Interviewer: What chemical problem does this site pose?

Designer: The target, a GNAT acetyltransferase toxin component from Bifidobacteriaceae, presents nonpolar side chains interspersed with serines, tyrosines and arginines. A minibinder has to cover the oily parts while accommodating their polar neighbours. Every structure and binding outcome here is computed, and none is measured.

Interviewer: The target sequence is: MNEFLPPRRLEENDDIAGFESGLPVVDDWLHNRGLRAQRNGTAVVYASWEKNGPLAGFYTLGAYSVSRDEISGGWMRRNAPKRVPVILLGMLGVDIRYQRSGIGKHLLRDAILRASSAASVIGAKALIVEPAGGSDPFYRKYGFQEIPGTGYLYVKLER

The starting binder is: SDEEIARAINFLIDLLDMGPKKGRDTTIEFVETALEKTKDEKDPEIIRLRKELKKKLKEYKAAN

The predicted pose of the binder on its target:
């Protein structure tokens, strides 16, 4: 059984060269843009290693907002300002060697915990994601719901 | 809880260290909200983290 270390912020000297999720957009982003995006303030990258092994997976978080006018209804629109402040789960990737090993759930739980902790002191309404590569069922399995009128899924952060 | 507050402030420091260009206004809003909501906290670690957060916000605004 694989043991995965807690996700931590990606660092400049981390060995990520061998990471391959099998989704070109995810792989290209991590290898060519991930550290640059972190340096340039586009996203914070959190990564998890297999104990004594290679990079197993990562996710990103960033500050974002959704236009109220793009939301056709539901909880997300209720009492919302013109720009609804949210935390964006920008990307979540799992190395092909560790798919079906629970690392995706491990990463998502950490992202939700980190976002939920932040919500106690910031005005973020939700953690949102735009699913890619057929990942919609994964997020829905773990409680994410559609934001009506958008391509985003969300979990509540506001009580 | 003090643990949740510390985790939240550390997350905001992470955003300011690497803060998204696209999300600049929202990042500033989150940080300013957090500073207001935590102004009466007395835990020494939170007080230290709030000082670091203020410093990072000032640097973030000046650099961008």
């Amino acid at each position: 059984m694989n043991e995965f270390l807690p996700p931590r912020r990606l660092e400049e000297n981390d060995d990520i060269a061998g990471f391959e999720s099998g989704l070109p957009v995810v792989d290209d982003w991590l290898h060519n843009r991930g550290l640059r995006a972190q340096r340039n303030g586009t996203a914070v990258v959190y990564a998890s290693w297999e104990k004594n092994g290679p990079l197993a997976g990562f996710y990103t978080l960033g500050a974002y907002s959704v236009s109220r006018d793009e939301i056709s209804g539901g909880w997300m629109r209720r009492n919302a300002p013109k720009r609804v402040p949210v935390i964006l789960l920008g990307m979540l990737g799992v190395d092909i060697r560790y798919q079906r090993s629970g690392i995706g759930k491990h990463l998502l739980r950490d992202a939700i915990l980190r976002a939920s902790s932040a919500a106690s002191v910031i005005g973020a309404k939700a953690l949102i994601v735009e699913p890619a590569g057929g990942s919609d069922p994964f997020y829905r399995k773990y409680g994410f719901q559609e934001i009506p009128g958008t391509g985003y899924l969300y979990v509540k952060l506001e009580r | 809880s003090d643990e949740e507050i510390a985790r939240a402030i550390n997350f905001l420091i992470d955003l300011l260290d690497m803060g998204p260009k696209k999300g600049r206004d929202t990042t500033i809003e989150f940080v300013e909200t957090a500073l207001e909501k935590t102004k009466d906290e007395k835990d020494p670690e939170i007080i230290r983290l709030r000082k670091e957060l203020k410093k990072k916000l000032k640097e973030y605004k000046a650099a961008n």

Each mutant builds on the running best, initially this binder, and substitutions always refer to the binder chain. What happens with A8->R, L15->I and F30->R?

Designer: This mutant is predicted to bind worse, with no reliable placement. Originally, A8 meets target A118, L15 meets target V44 and G62, and F30 lies against target A63, P85, V86, I122 and A124. Arginine may be too polar for those mostly nonpolar surroundings, though the effects cannot be separated.

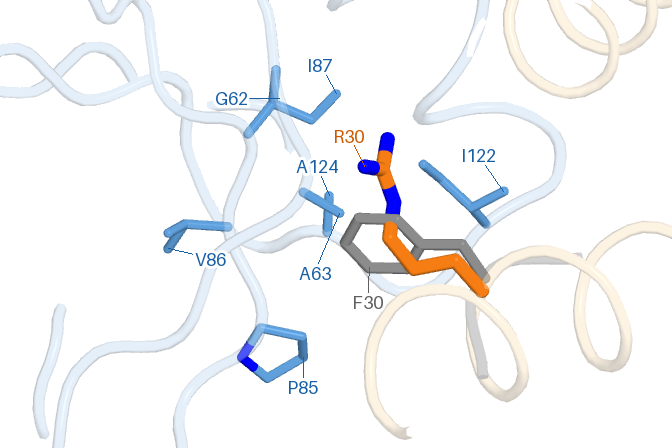
F30->R is overlaid on the earlier pose near target A63, P85 and I122, with the old side chain gray, the new orange and the target blue. Only one of the repeated predictions is pictured each time, with dashes for its possible hydrogen bonds; only those that persist from model to model count as bonds in the text.

Interviewer: What about I5->L, F30->L and A34->S?

Designer: The modelled interaction gets weaker, and the pose becomes uncertain. I5 and A34 both touch target V121 at the start, A34 also through a backbone hydrogen bond. Serine adds polarity there, while leucine may cover less surface than the F30 ring.

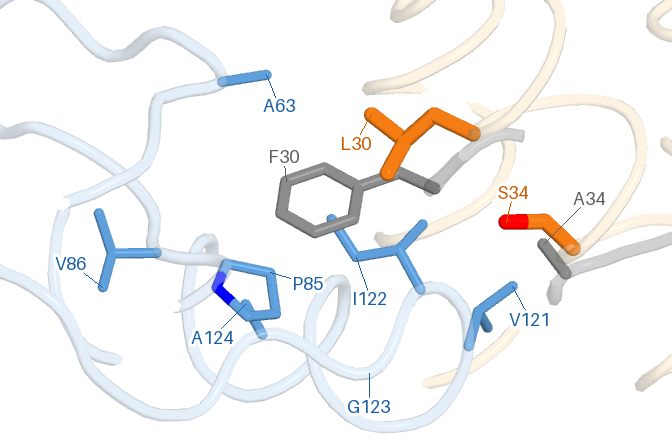
F30->L and A34->S appear with target P85, V121 and I122.

Interviewer: And E4->W, A8->L and L12->A?

Designer: That is a poorer predicted binder, without a dependable pose. In the first helix, E4 grazes target S117 and S120, A8 meets A118, and L12 meets I122. Enlarging the first two could crowd the target helix, and shrinking the third could leave a gap.

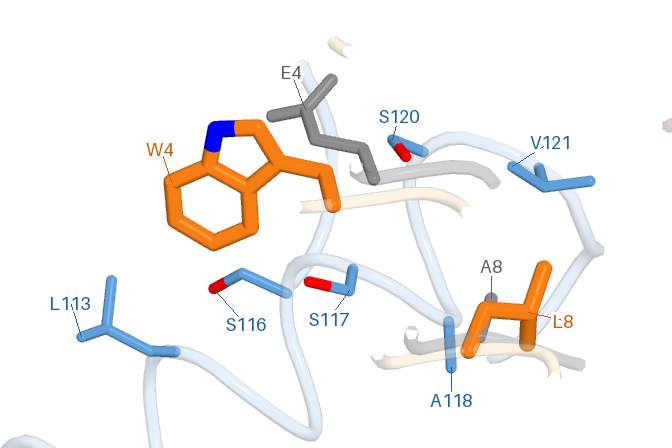
E4->W and A8->L are shown beside target S117, A118 and S120.

Interviewer: How do I5->H, P20->E and F30->M fare?

Designer: They score below the starting design, with no trustworthy new contacts. The nonpolar I5 beside target V121 turns polar, the rigid P20 beside target G41 and T42 becomes flexible and charged, and F30 loses its ring. Any of these could matter.

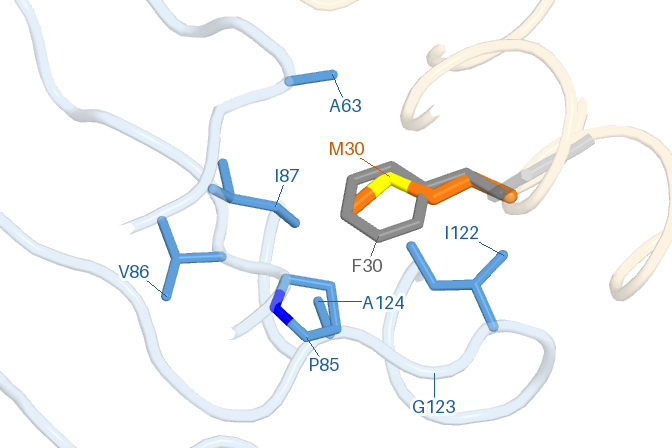
F30->M is drawn among target A63, P85, V86 and I122.

Interviewer: What do G19->K, T26->L and K37->E do?

Designer: The mutant is predicted to bind better and becomes the running best. In the second helix, L26 keeps threonine's partners, target A63 and Y64, and plausibly suits them by being more hydrophobic. E37 still touches target V121, while K19 only brushes target N40, as glycine did G41. Elsewhere, binder E4 and A8 settle against target S117, and I5 leaves V121. No single substitution can take the credit.

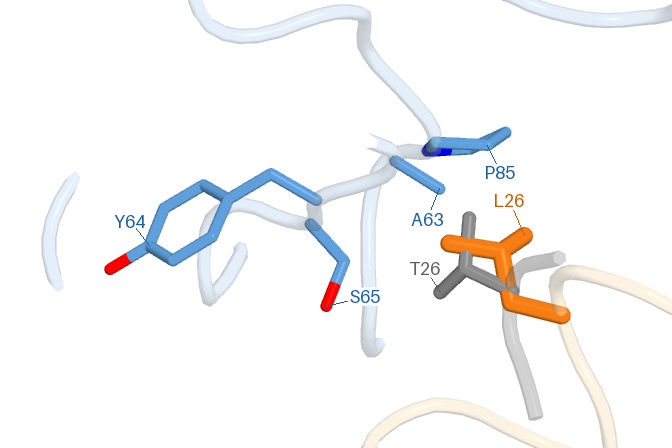
T26->L is shown with target A63, Y64 and P85.

Interviewer: What comes of G23->M and D40->N?

Designer: The modelled interaction gets much stronger, so both are carried forward. G23, in a loop, has no lasting target contact, but methionine reaches target A63 and Y64, joining binder L26. Binder position 40 makes no steady contact before or after. Added nonpolar coverage is the likelier explanation, although the pair is not separated.

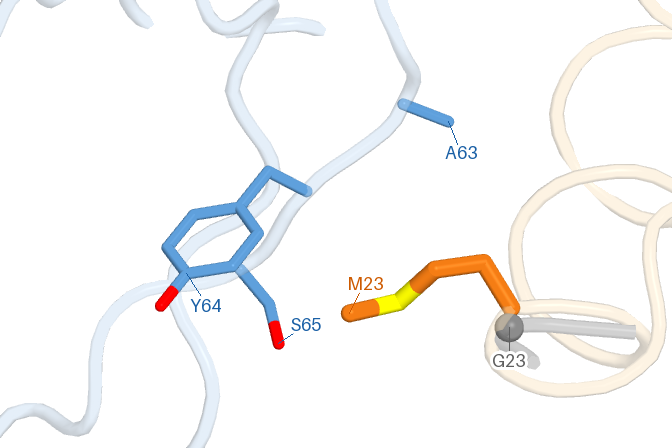
G23->M appears beside target A63, Y64 and S65.

Interviewer: How about R7->E with D14->N?

Designer: It scores far below the running best and cannot be placed reliably. R7 lies along target L113 and hydrogen-bonds to S117. D14 forms a salt bridge with target R9 and a hydrogen bond with Y46. Reversing one charge and removing the other probably disrupts this polar anchoring of the first helix.

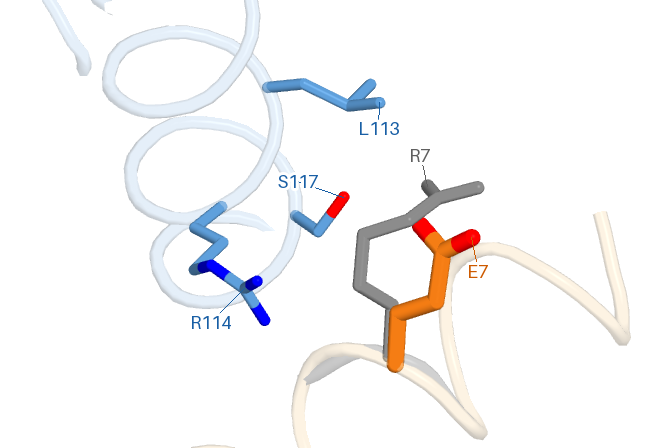
R7->E is overlaid on the earlier pose near target L113, R114 and S117.

Interviewer: Suppose we take L15->I, P20->I and L26->F.

Designer: Predicted binding is much worse, and the pose is unresolved. In the running best, L15 only skims target V44, G62 and A63, P20 rests on G41, and L26 fits against A63, Y64 and P85. A rigid ring may overfill that spot, or losing proline may loosen the loop.

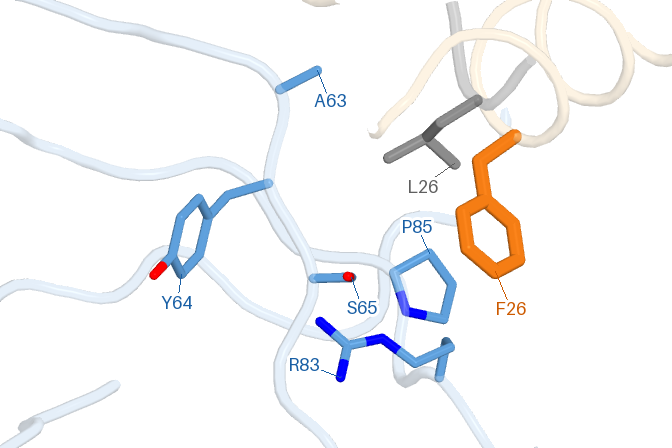
L26->F is shown with target A63, Y64, R83 and P85.

Interviewer: What about R7->K, L12->V and K19->R?

Designer: The combination is computed to be strongly unfavorable, leaving no credible pose. Lysine keeps the charge of R7 but may not reproduce its hydrogen bond to target S117, and valine may fall short of target I122, which L12 reaches. K19 has only glancing contacts to lose. Similar chemistry need not mean similar fit.

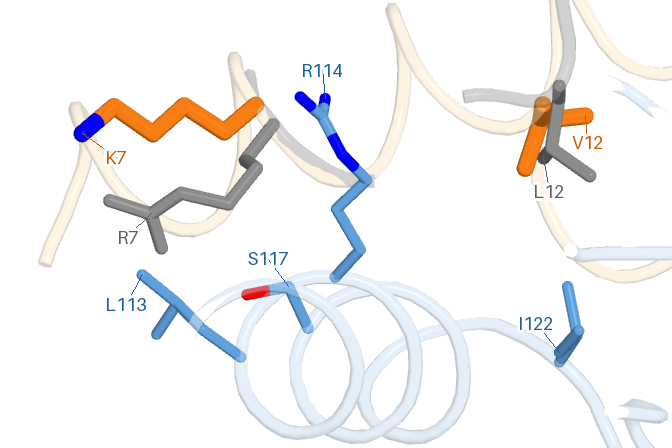
R7->K and L12->V are overlaid on the earlier pose near target L113, S117 and I122.

Interviewer: And L26->F paired with E37->A?

Designer: This is a far poorer predicted binder, with its placement in doubt. Alanine shortens the side chain touching target V121, and phenylalanine again replaces the leucine beside target Y64. Both mutants containing F26 fare badly, which suggests a shape mismatch without isolating it.

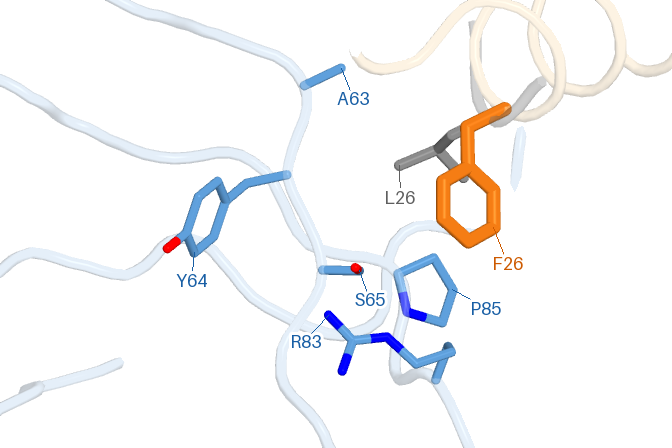
L26->F is drawn beside target A63, Y64 and P85.

Interviewer: What happens with D2->V, P20->S and R48->K?

Designer: Predicted binding is essentially unchanged, and the running best stays. S20 keeps proline's contact with target G41 and adds a hydrogen bond to the backbone of target N40, but binder M18 loses its backbone hydrogen bond to G41. Those changes may cancel, and proline appears dispensable here. Binder positions 2 and 48 have no steady target contact either way.

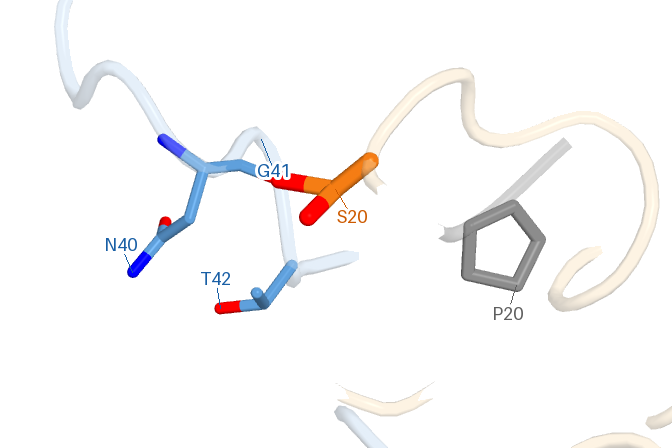
P20->S appears with target N40, G41 and T42.

Interviewer: How do D14->I, F30->M and A34->L compare?

Designer: The modelled interaction gets far weaker, with no settled pose. Isoleucine cannot make the polar bonds of D14 to target R9 and Y46. Methionine removes the ring beside target P85 and I122, and leucine adds bulk where the binder's backbone closely approaches target V121.

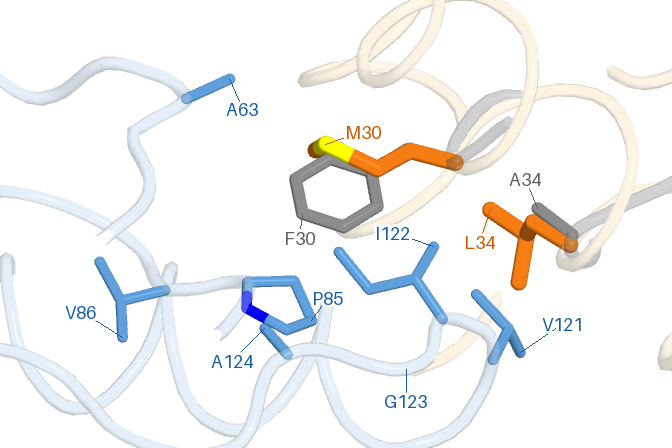
F30->M and A34->L are overlaid on the earlier pose near target P85, V121 and I122.

Interviewer: What about D14->E, M18->Q and F30->I?

Designer: The mutant is predicted to bind much worse, and its contacts are uncertain. Glutamate keeps the charge but may overshoot the position between target R9 and Y46. Glutamine makes position 18 polar where methionine meets target Q38, G41 and V44. F30 is also replaced, so aspartate's length is only one possible explanation.

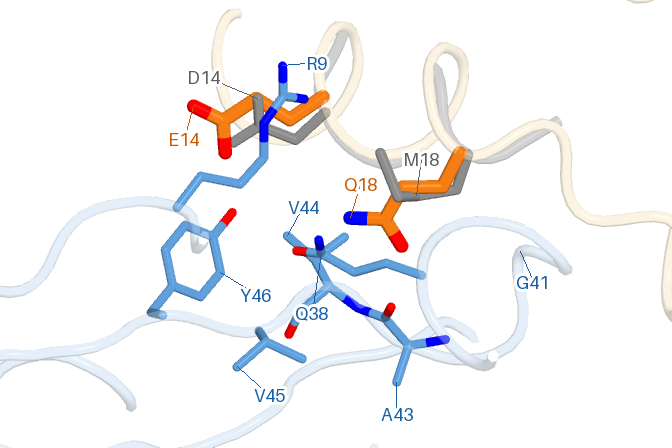
M18->Q and D14->E are overlaid on the earlier pose near target R9, V44 and Y46.

Interviewer: And A8->H, T27->I and T38->D?

Designer: They score well below the running best, without a convincing pose. Histidine may be too large where A8 meets target S117, and aspartate puts charge where T38 touches the nonpolar target V121. T27 only grazes target A63, and its replacement cannot be judged separately.

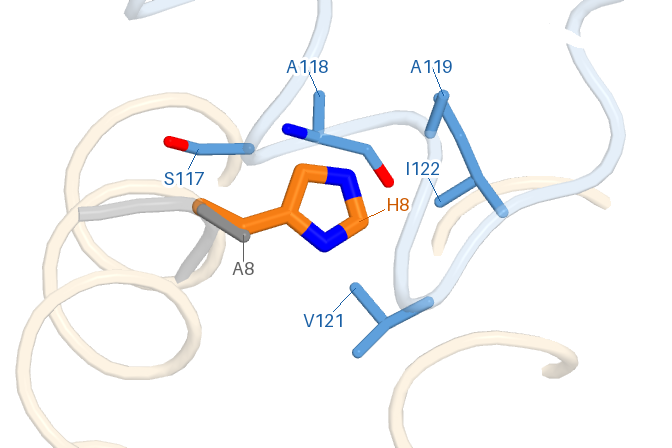
A8->H is overlaid on the earlier pose near target S117, A118 and V121.

Interviewer: What do R7->Y and E37->F give?

Designer: A much poorer predicted binder, with no dependable placement. Rigid rings replace flexible, charged side chains, R7 against target L113 and S117, and E37 against target V121. They may fit badly, and the arginine's hydrogen bond is at risk.

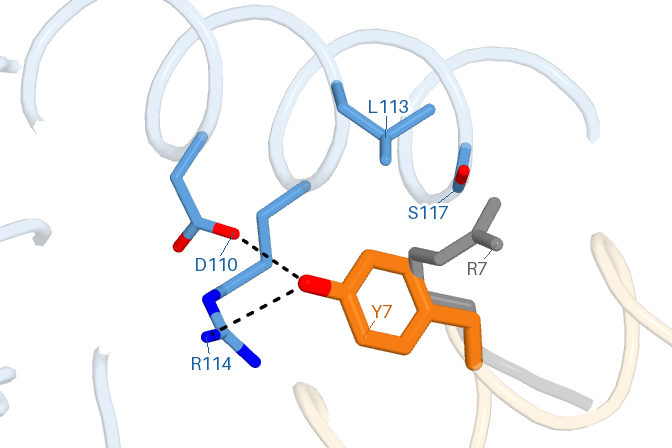
R7->Y is shown with target D110, L113, R114 and S117.

Interviewer: How about A8->G, L12->F and A34->I?

Designer: These are computed to be very unfavorable together, and the pose is unclear. Glycine removes the methyl group near target S117 and may destabilize the binder's helix. The larger replacements for L12 and A34 could crowd their respective target partners, I122 and V121.

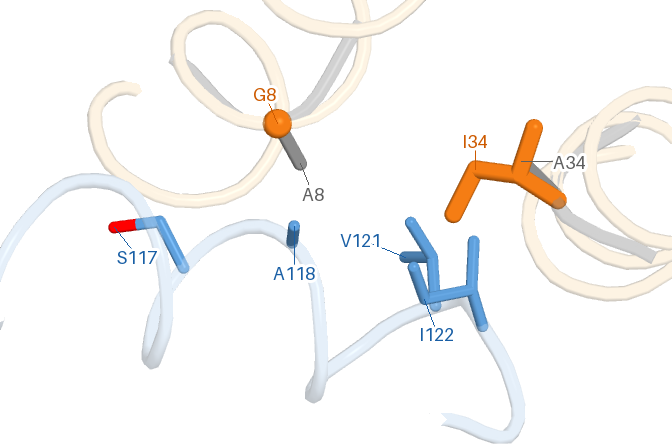
A34->I and A8->G are overlaid on the earlier pose near target S117, V121 and I122.

Interviewer: What happens with D2->V, E4->K and T27->I?

Designer: This mutant is predicted to bind better and becomes the running best. I27 rests against target A63, which threonine only grazes, plausibly extending the nonpolar contact. K4 retains glutamate's contacts with target S117 and S120, so these do not explain a gain, and position 2 still has no steady partner. I27 also occurs in an unfavorable mutant, so its companions evidently matter.

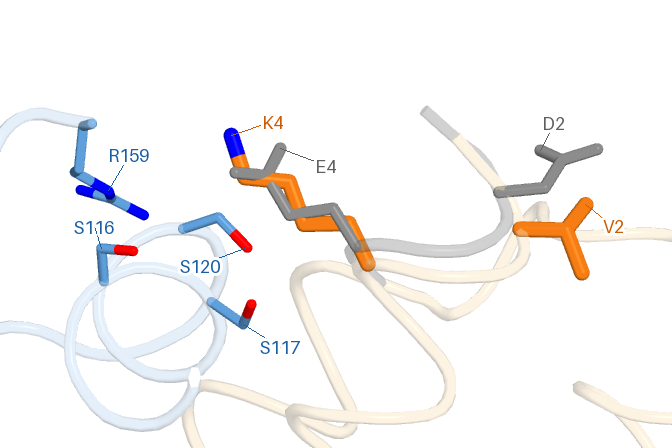
E4->K and D2->V are shown with target S116, S117, S120 and R159.

Interviewer: Which design is best overall?

Designer: That one, which is predicted to bind far better than the start, with a confidently modelled interface. It carries D2->V, E4->K, G19->K, G23->M, T26->L, T27->I, K37->E and D40->N.

Its sequence is: SVEKIARAINFLIDLLDMKPKKMRDLIIEFVETALEETKNEKDPEIIRLRKELKKKLKEYKAAN

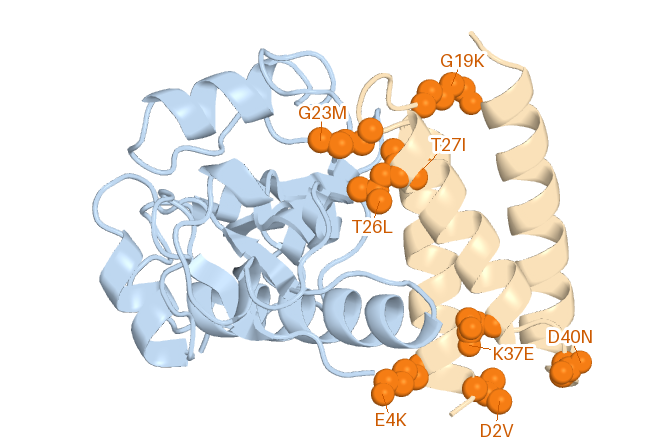
The final complex shows the target in pale blue, the binder in pale orange and the changed side chains as orange spheres.

Interviewer: So what does this target want from a binder?

Designer: The predictions favor nonpolar coverage of target A63 and Y64, supplied by binder M23 and L26, with I27 also meeting A63. They favor keeping an aromatic F30 against target P85, I122 and A124, and a leucine at binder position 12 against I122. Binder F11 sits against target Y46, L61, R114 and A118 in the final model, but is never varied.

Around that core, the models favor binder R7 hydrogen-bonding to target S117, and D14 pairing with target R9 and Y46, with binder D17 also forming a salt bridge to R9. Small alanines suit binder positions 8 and 34, where the chains come close.

Because substitutions come in groups, the cautions are inferences. The predictions argue against bulk at binder positions 8 and 34, a ring at 26, replacing F30, and disturbing R7 or D14, even with the same charge.